Biochemist: The target is a DUF2442 domain-containing protein from Alphaproteobacteria: MQAYRIESVHAISGTLTLVVKWRDGVEDVVDMTPVIQRSAPLRHLENHDLFSEVEVIDWGCAVGWRGDLGYGADTLHEQIRQQNMKAAG

The starting antibody Fv, numbered sequentially along each chain, is: VH: QVQLVQSGAEVKKPGSSVKVSCKASGGTFSRYVISWVRQAPGQGLEWMGGIIVFYGVTNYAQKFQGRVTITADESTSTAYMELSSLRSEDTAVYYCARSESPRRPFEFWGQGTLVTVSS VL: DIVMTQSPDSLAVSLGERATINCKSSQSVLHSNTQRNYLAWYQQKPGQPPKLLIYWASIRASGVPDRFSGSGSGTDFTLTISSLQAEDVAVYYCQQSHSKTITFGQGTKVEIK

The two are predicted to dock like this:
């Protein structure tokens, strides 16, 4: 089974929204607000300057902020799928 | 207690392949990165590549791309490194090493496996 | 690849004296987001695997004696042994993990004078 791998990531300025480019070339947009607000370890990312420092880590297997904070690519992919389904329905 | 135990020494002919194993104990195997580092006689350390066990994702040094394959078996907590098309300059001690992530240091090392390539 | 260059290649120091090993990287290993230098030092005695001494340029690994210290930032790093002991005779390697490809310095052999 092939794991999802991220080629690049950036934050949309002034938001808690990520633009994710996968290694297969697909681009997705994901609103991280619900995740950040309900997760105590991530709550400080409500600061847009800090959130904008997002980077690809773990050879494309996660995105991260300032070292110890990581969010897995597979989890991110599932979050995107769920948000796309909710928007469609 | 973390321990990395490697398979025994091997003598190989040029053009053949070798597969070295590294059995890990201590901690949850899937949470770690296993890397392979080699050292030719009297020479320094050379990183060959590694695997993020949980994802099954590998990364290889360019010098070894196409000749090295690193795998992991979670059911046996064992990582493997296979090097093909062996040459005499591949004679070295091969170490496995464990880190918590690709940027974290190699905190634990196996005992090393001598691979000798001679005609 | 980031090239790691150590100096000197070998060093002879009297017991109880200071040993200083330098490591220079071809590119900065300071990661701006984490403010960490992804630079480690290893000790290797004959017939043994390497042993981690220092990580993130200056943090001693567990069980490493206080006489070992690391310093530096960006491209220039130093390992210092403040009072050399007999058991410190070894080869020392610096290593960067800032880039995707991990690289080591060529090593510095430390001997008793």
């Amino acid at each position: 089974m092939q794991a999802y791998r991220i080629e690049s990531v950036h934050a949309i300025s002034g938001t808690l929204t990520l633009v994710v480019k996968w290694r297969d070339g697909v681009e997705d947009v994901v609103d991280m607000t619900p995740v950040i607000q309900r997760s105590a370890p991530l709550r400080h990312l409500e600061n847009h300057d800090l959130f904008s420092e997002v980077e690809v880590i773990d050879w494309g297997c996660a995105v991260g902020w300032r070292g110890d904070l990581g969010y897995g690519a597979d989890t991110l992919h599932e979050q995107i799928r769920q948000q796309n389904m909710k928007a469609a329905g | 207690q973390v321990q990395l135990v490697q398979s025994g020494a091997e003598v190989k002919k040029p053009g053949s392949s070798v597969k070295v194993s590294c059995k890990a104990s201590g901690g949850t195997f899937s949470r770690y990165v296993i890397s392979w580092v080699r050292q030719a006689p009297g020479q320094g350390l050379e990183w060959m590549g590694g695997i993020i066990v949980f994802y099954g994702v590998t990364n290889y040094a360019q010098k070894f791309q196409g000749r090295v394959t690193i795998t992991a078996d979670e059911s046996t907590s064992t990582a493997y490194m296979e090097l093909s098309s062996l040459r005499s300059e591949d004679t070295a001690v091969y170490y496995c090493a464990r880190s918590e992530s690709p940027r974290r240091p190699f905190e634990f090392w196996g005992q090393g496996t001598l691979v000798t390539v001679s005609s | 690849d980031i090239v790691m260059t150590q100096s000197p290649d070998s060093l002879a120091v009297s017991l109880g004296e200071r040993a200083t090993i330098n490591c220079k990287s071809s590119q900065s290993v300071l990661h701006s987001n984490t403010q960490r230098n992804y630079l480690a030092w290893y000790q290797q005695k004959p017939g043994q695997p390497p042993k981690l001494l220092i990580y993130w340029a200056s943090i001693r690994a567990s069980g490493v004696p206080d006489r070992f210290s690391g310093s530096g930032s960006g491209t220039d790093f130093t390992l210092t042994i403040s009072s050399l002991q007999a058991e410190d005779v070894a080869v020392y390697y610096c290593q960067q993990s800032h880039s995707k490809t991990i690289t080591f310095g060529q090593g510095t052999k430390v001997e008793i004078k």

Structural biologist: The structures and all effects on binding are computed predictions, presumably sensible estimates but not measurements.

Biochemist: What does heavy-chain Y55H, in CDR-H2, do?

Structural biologist: It ranks worse than the start, which remains the baseline. The tyrosine rests against target C61, and with histidine the complex cannot be modelled reliably. The smaller, more polar ring may cover that patch less well.

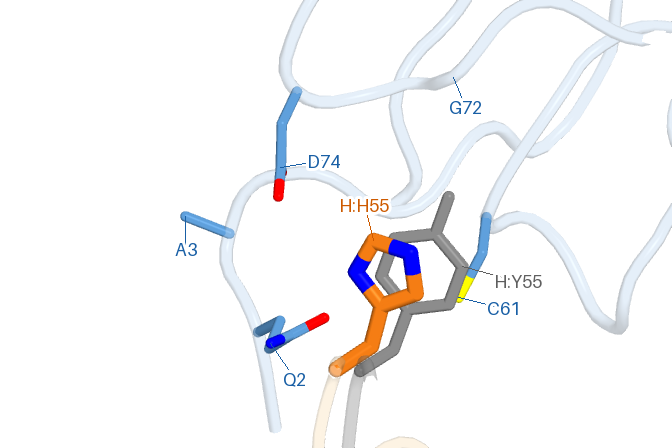
Heavy-chain Y55H near target Q2, C61 and D74, with the old side chain gray, the new one orange and target residues blue. Here and below, any dashes link polar atoms that lie close in one sampled model; the text counts only contacts that most of the models share.

Biochemist: How about heavy-chain N59D with R103F?

Structural biologist: Computed binding goes down. In the baseline, heavy-chain N59 lies against target W59, and R103 of CDR-H3 forms a salt bridge with target E55. The variant's placement is uncertain, but both substitutions make the antibody more negative, which probably suits this acidic site poorly.

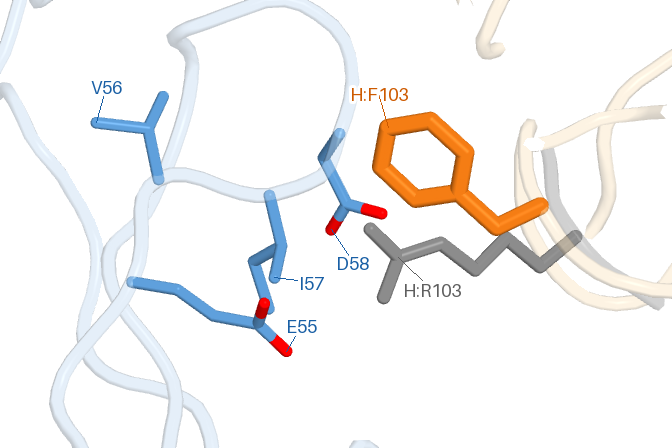
Heavy-chain R103F beside target E55, V56, I57 and D58.

Biochemist: And heavy-chain P102K, in CDR-H3?

Structural biologist: It scores far below the baseline. Proline fits against target D58 and W59, while the lysine variant has no dependable binding mode. Despite the nearby acid, proline's compact shape and rigid backbone seem to matter more here than a positive charge.

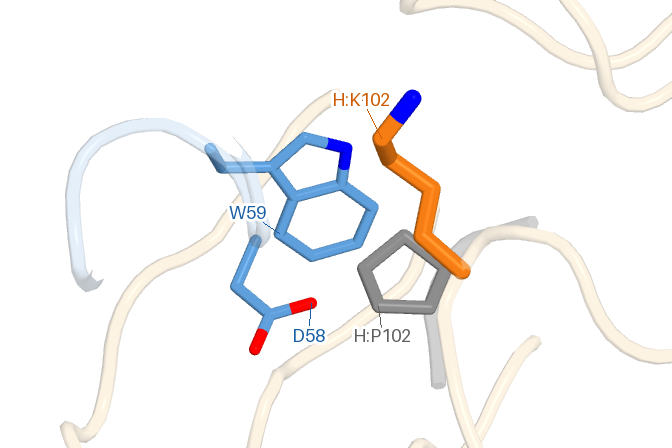
Heavy-chain P102K, laid onto the earlier design's pose, with target D58 and W59.

Biochemist: What happens with heavy-chain I51V?

Structural biologist: It ranks about the same, so the baseline stays. Either side chain only grazes target W59, which may explain the tolerance. Nearby, heavy-chain V33 gains contact with that tryptophan as heavy-chain V57 loses it.

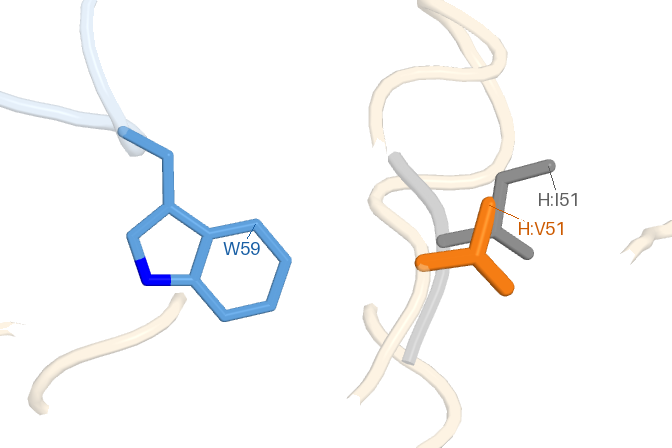
Heavy-chain I51V near target W59.

Biochemist: What about heavy-chain T58R with P102I?

Structural biologist: The pair is inferior by the score, and its contacts are uncertain. Heavy-chain T58 only brushes target R5 and W59, so I suspect the loss of the more closely fitted proline, though this trial cannot separate the two.

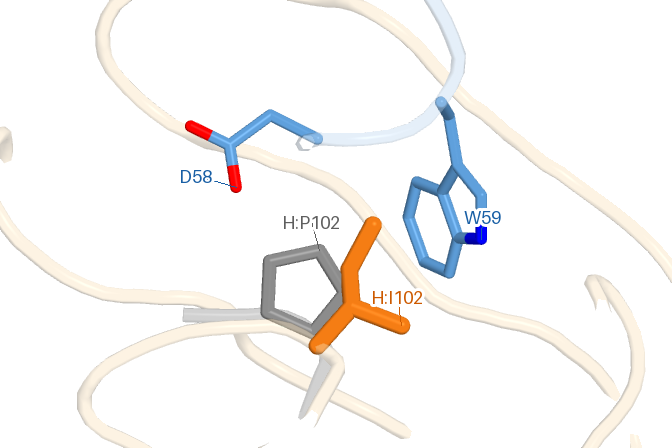
Heavy-chain P102I beside target D58 and W59.

Biochemist: Suppose heavy-chain Y55I, T58F and R103K come with light-chain R36H?

Structural biologist: That design is predicted to bind more weakly. It replaces the ring on target C61, the arginine paired with target E55, and the CDR-L1 arginine paired with target D68. Histidine, being mostly neutral, would be a poor stand-in for arginine, but the modelled geometry is too doubtful to show which loss matters.

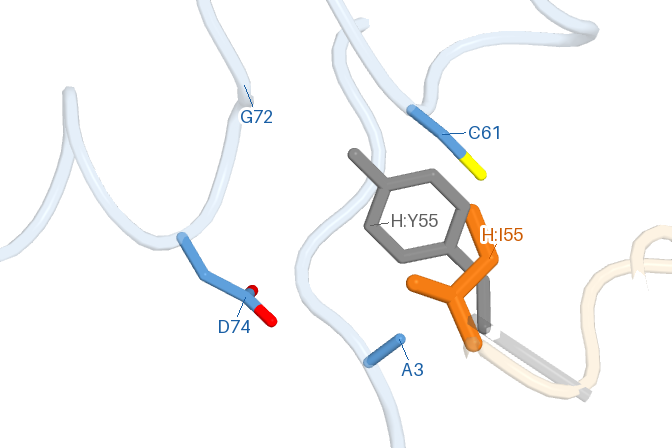
Heavy-chain Y55I, laid onto the earlier design's pose, with target A3, C61, G72 and D74.

Biochemist: What does heavy-chain F54R do?

Structural biologist: Computed binding goes up, and this becomes the baseline. The CDR-H2 phenylalanine has no consistent partner, whereas arginine forms a salt bridge with target D58. Elsewhere, heavy-chain R104 pairs with target D68, and light-chain T34 leaves target R66. The gain probably comes from putting a long, positive side chain within reach of an acid.

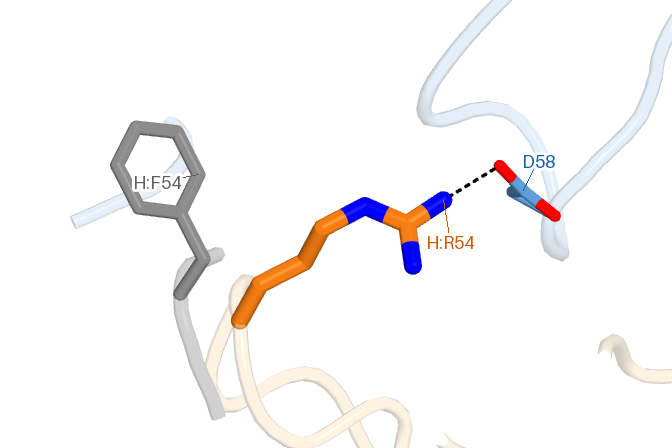
Heavy-chain F54R with target D58.

Biochemist: And heavy-chain V57A with light-chain N33L?

Structural biologist: The pair is superior by the score, and both are carried forward. Valine contacts target Q2, R5 and C61, while alanine merely skims target R5, W59 and C61. In CDR-L1, asparagine lies against target E53, and leucine extends that contact to E55, perhaps along the glutamates' nonpolar stems. Light-chain T34 regains target R66, and heavy-chain R104 loses its bridge to target D68. Either substitution could account for the gain.

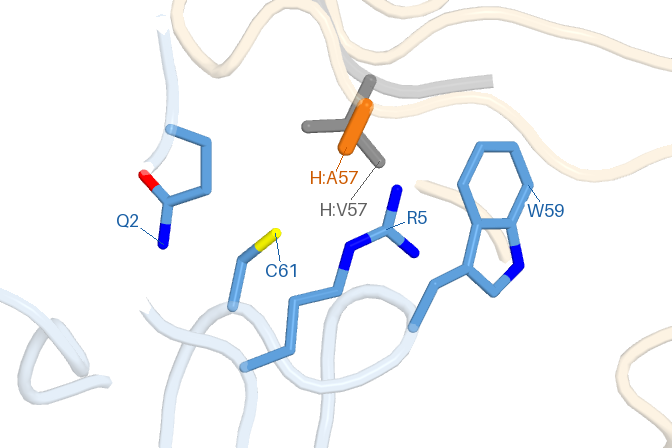
Heavy-chain V57A among target Q2, R5, W59 and C61.

Biochemist: How do heavy-chain R54G and N59L fare with light-chain L33V and R36H?

Structural biologist: They rank far worse than the new baseline, with no trustworthy arrangement of the complex. The arginines that bridge to target D58 and D68 are gone, and the side chains against target W59, E53 and E55 change too. Lost charge pairing is a likely contributor.

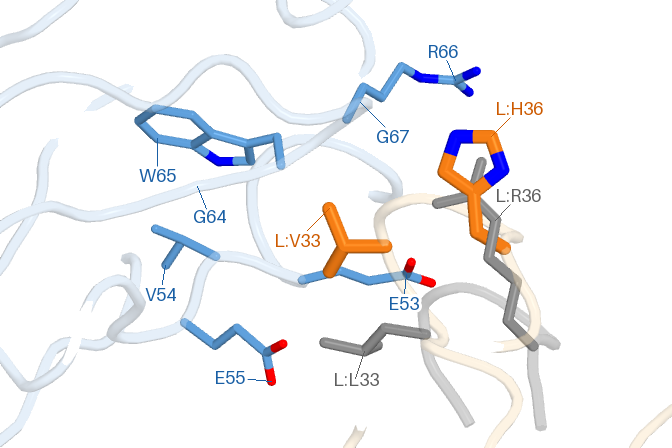
Light-chain L33V and R36H near target E53, E55, R66 and G67.

Biochemist: What about light-chain S32R?

Structural biologist: Computed binding is essentially unchanged, and the baseline keeps serine. Neither residue holds a steady contact from this CDR-L1 position, so added positive charge apparently does little without a partner.

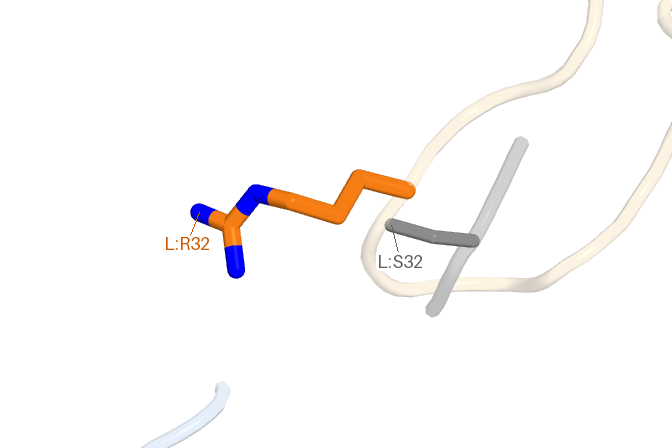
Light-chain S32R, with no target residue close enough to be drawn.

Biochemist: And heavy-chain R31K and R103K with light-chain V29L and H31Y?

Structural biologist: That set scores below the baseline. Lysine at heavy-chain 103 loses the salt bridge to target E55, suggesting that arginine's reach and forked tip matter beyond its charge. Light-chain Y31 keeps histidine's hydrogen bond to target E55 and also leans on it. The other two positions stay clear of the target before and after, and no single cause is isolated.

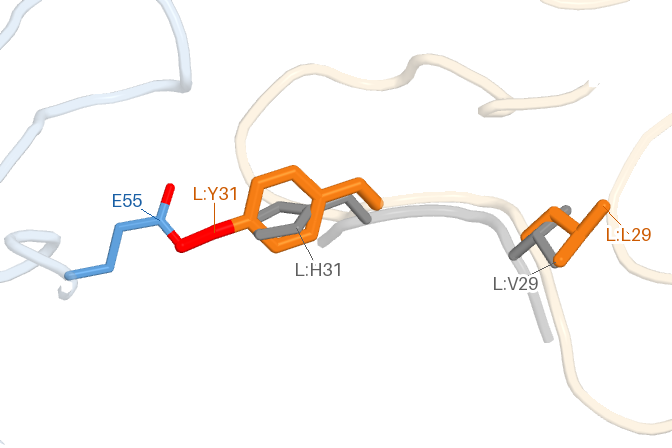
Light-chain H31Y and V29L with target E55.

Biochemist: What does light-chain H31W do alone?

Structural biologist: It is predicted to bind more weakly. Tryptophan retains the hydrogen bond to target E55 and adds packing against target E55 and G67, so the contacts do not explain the drop. Its bulk may fit the loop less comfortably.

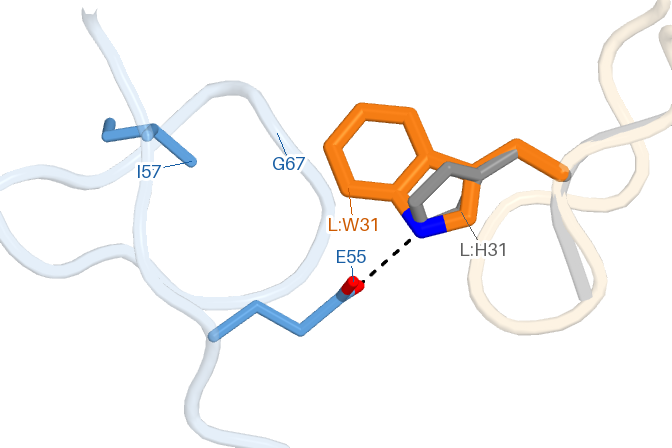
Light-chain H31W beside target E55, I57 and G67.

Biochemist: How about heavy-chain I52G, R54N, Y55W and T58D, all in CDR-H2?

Structural biologist: Computed binding goes down sharply, and the antibody cannot be placed with confidence. Glycine removes the side chain lying on target D58 and W59, asparagine cannot form the salt bridge to D58, and tryptophan enlarges the ring against target Q2, D58 and C61. The aspartate also brings negative charge toward an acidic site. Any of these could contribute.

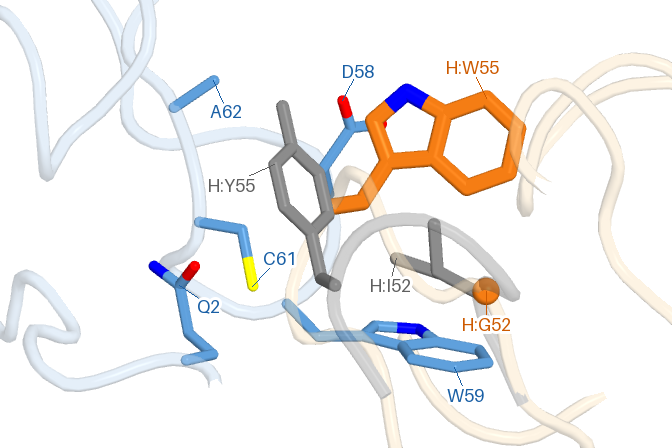
Heavy-chain Y55W and I52G, laid onto the earlier design's pose, with target Q2, D58, W59 and C61.

Biochemist: What comes of heavy-chain V33G, I51A and Y55I with light-chain K100R?

Structural biologist: The design is far inferior by the score, and its contacts are unresolved. Heavy-chain V33 and I51 touch target W59 only lightly, but shrinking them may undermine the loops around it. The tyrosine ring on target C61 is lost again, and light-chain 100 remains positive where the baseline lysine approaches target R23.

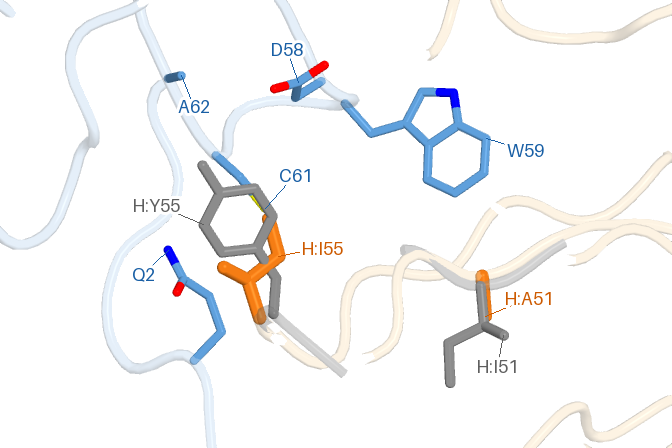
Heavy-chain Y55I and I51A, laid onto the earlier design's pose, with target Q2, D58, W59 and C61.

Biochemist: And heavy-chain G50T, R54K, S101G and R103I?

Structural biologist: They rank worse. Threonine makes fuller contact with target W59 than glycine does, but lysine scarcely reaches target D58, glycine at 101 loses serine's faint contact there, and isoleucine leaves target E55. Light-chain R36 also loses its bridge to target D68. The missing salt bridges plausibly outweigh the added packing.

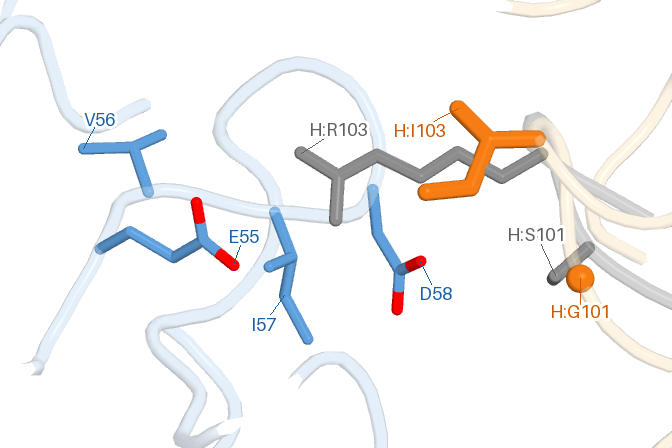
Heavy-chain R103I and S101G beside target E55, V56, I57 and D58.

Biochemist: What about heavy-chain A57P with light-chain R36I?

Structural biologist: The pair is predicted to bind much more weakly, with no reliable geometry to inspect. Isoleucine cannot replace the salt bridge to target D68, and proline may distort CDR-H2 where alanine sits lightly by target R5 and C61.

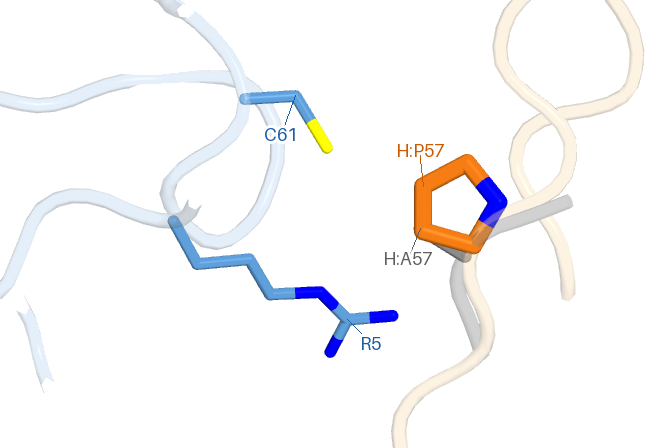
Heavy-chain A57P near target R5 and C61.

Biochemist: How does heavy-chain S101N fare with light-chain V29L, S32R and K100D?

Structural biologist: It scores above the baseline, and all four are carried forward. In CDR-L3, lysine sits near the like charge of target R23, whereas aspartate removes that pairing and rests on target W59. Heavy-chain 101 still only grazes target D58, and light-chain 29 and 32 remain without steady partners. Heavy-chain Y55 loses target Q2, and light-chain T34 loses target R66. Relief of repulsion is a plausible explanation, although K100D is never tried alone.

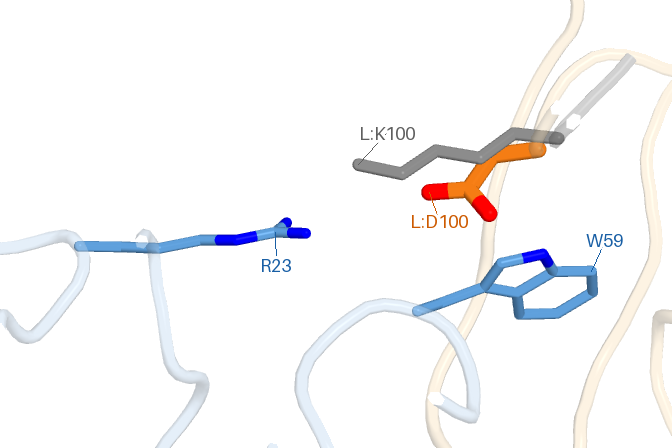
Light-chain K100D with target R23 and W59.

Biochemist: And heavy-chain I52V, A57K, P102A and R103F?

Structural biologist: Computed binding goes down steeply, so the baseline stands. The new contacts are uncertain, but the substitutions trim the isoleucine and proline against target D58 and W59, put a positive charge near target R5, and remove the arginine paired with target E55.

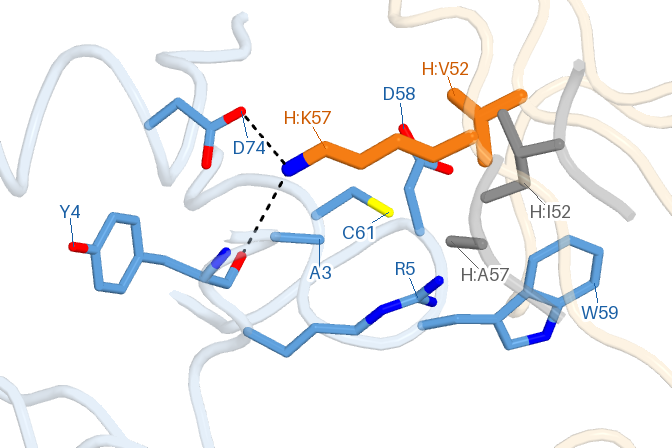
Heavy-chain A57K and I52V near target R5, D58, W59 and C61.

Biochemist: Which design is best overall?

Structural biologist: The one with heavy-chain F54R, V57A and S101N and light-chain V29L, S32R, N33L and K100D. It ranks far better than the start, and its interface is predicted with moderate confidence.

Its sequence is: VH: QVQLVQSGAEVKKPGSSVKVSCKASGGTFSRYVISWVRQAPGQGLEWMGGIIVRYGATNYAQKFQGRVTITADESTSTAYMELSSLRSEDTAVYYCARSENPRRPFEFWGQGTLVTVSS VL: DIVMTQSPDSLAVSLGERATINCKSSQSLLHRLTQRNYLAWYQQKPGQPPKLLIYWASIRASGVPDRFSGSGSGTDFTLTISSLQAEDVAVYYCQQSHSDTITFGQGTKVEIK

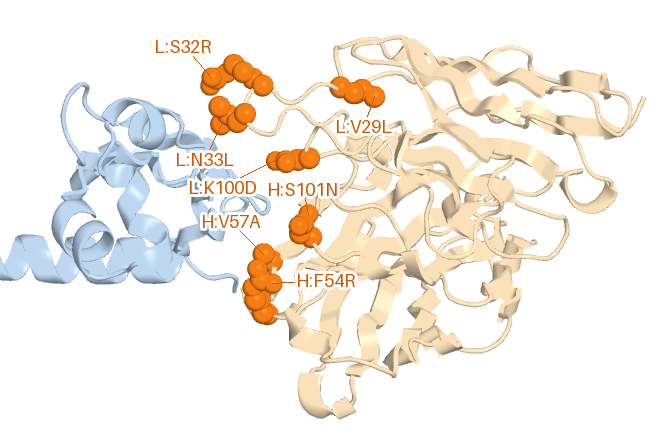
The whole final complex, with the target pale blue, the antibody pale orange and side chains that differ from the start as orange spheres.

Biochemist: So what does this target want from a binder?

Structural biologist: The predictions favor arginines that reach its acids: heavy-chain R54 to target D58, heavy-chain R103 to target E55, and light-chain R36 to target D68. Light-chain H31 adds a hydrogen bond to target E55.

They also favor a close fit around target W59, from nonpolar heavy-chain I52 and P102 and small, polar heavy-chain N59 and light-chain D100. Around these, aromatic heavy-chain Y55 covers target C61, light-chain L33 lies on target E53, and heavy-chain T58 makes a backbone hydrogen bond with target R5.

The clearest things to avoid are lysine at heavy-chain 102, histidine at heavy-chain 55 and tryptophan at light-chain 31, each tried alone. More tentatively, the combined trials argue against replacing the bridging arginines, even with lysine, and against positive charge beside target R23.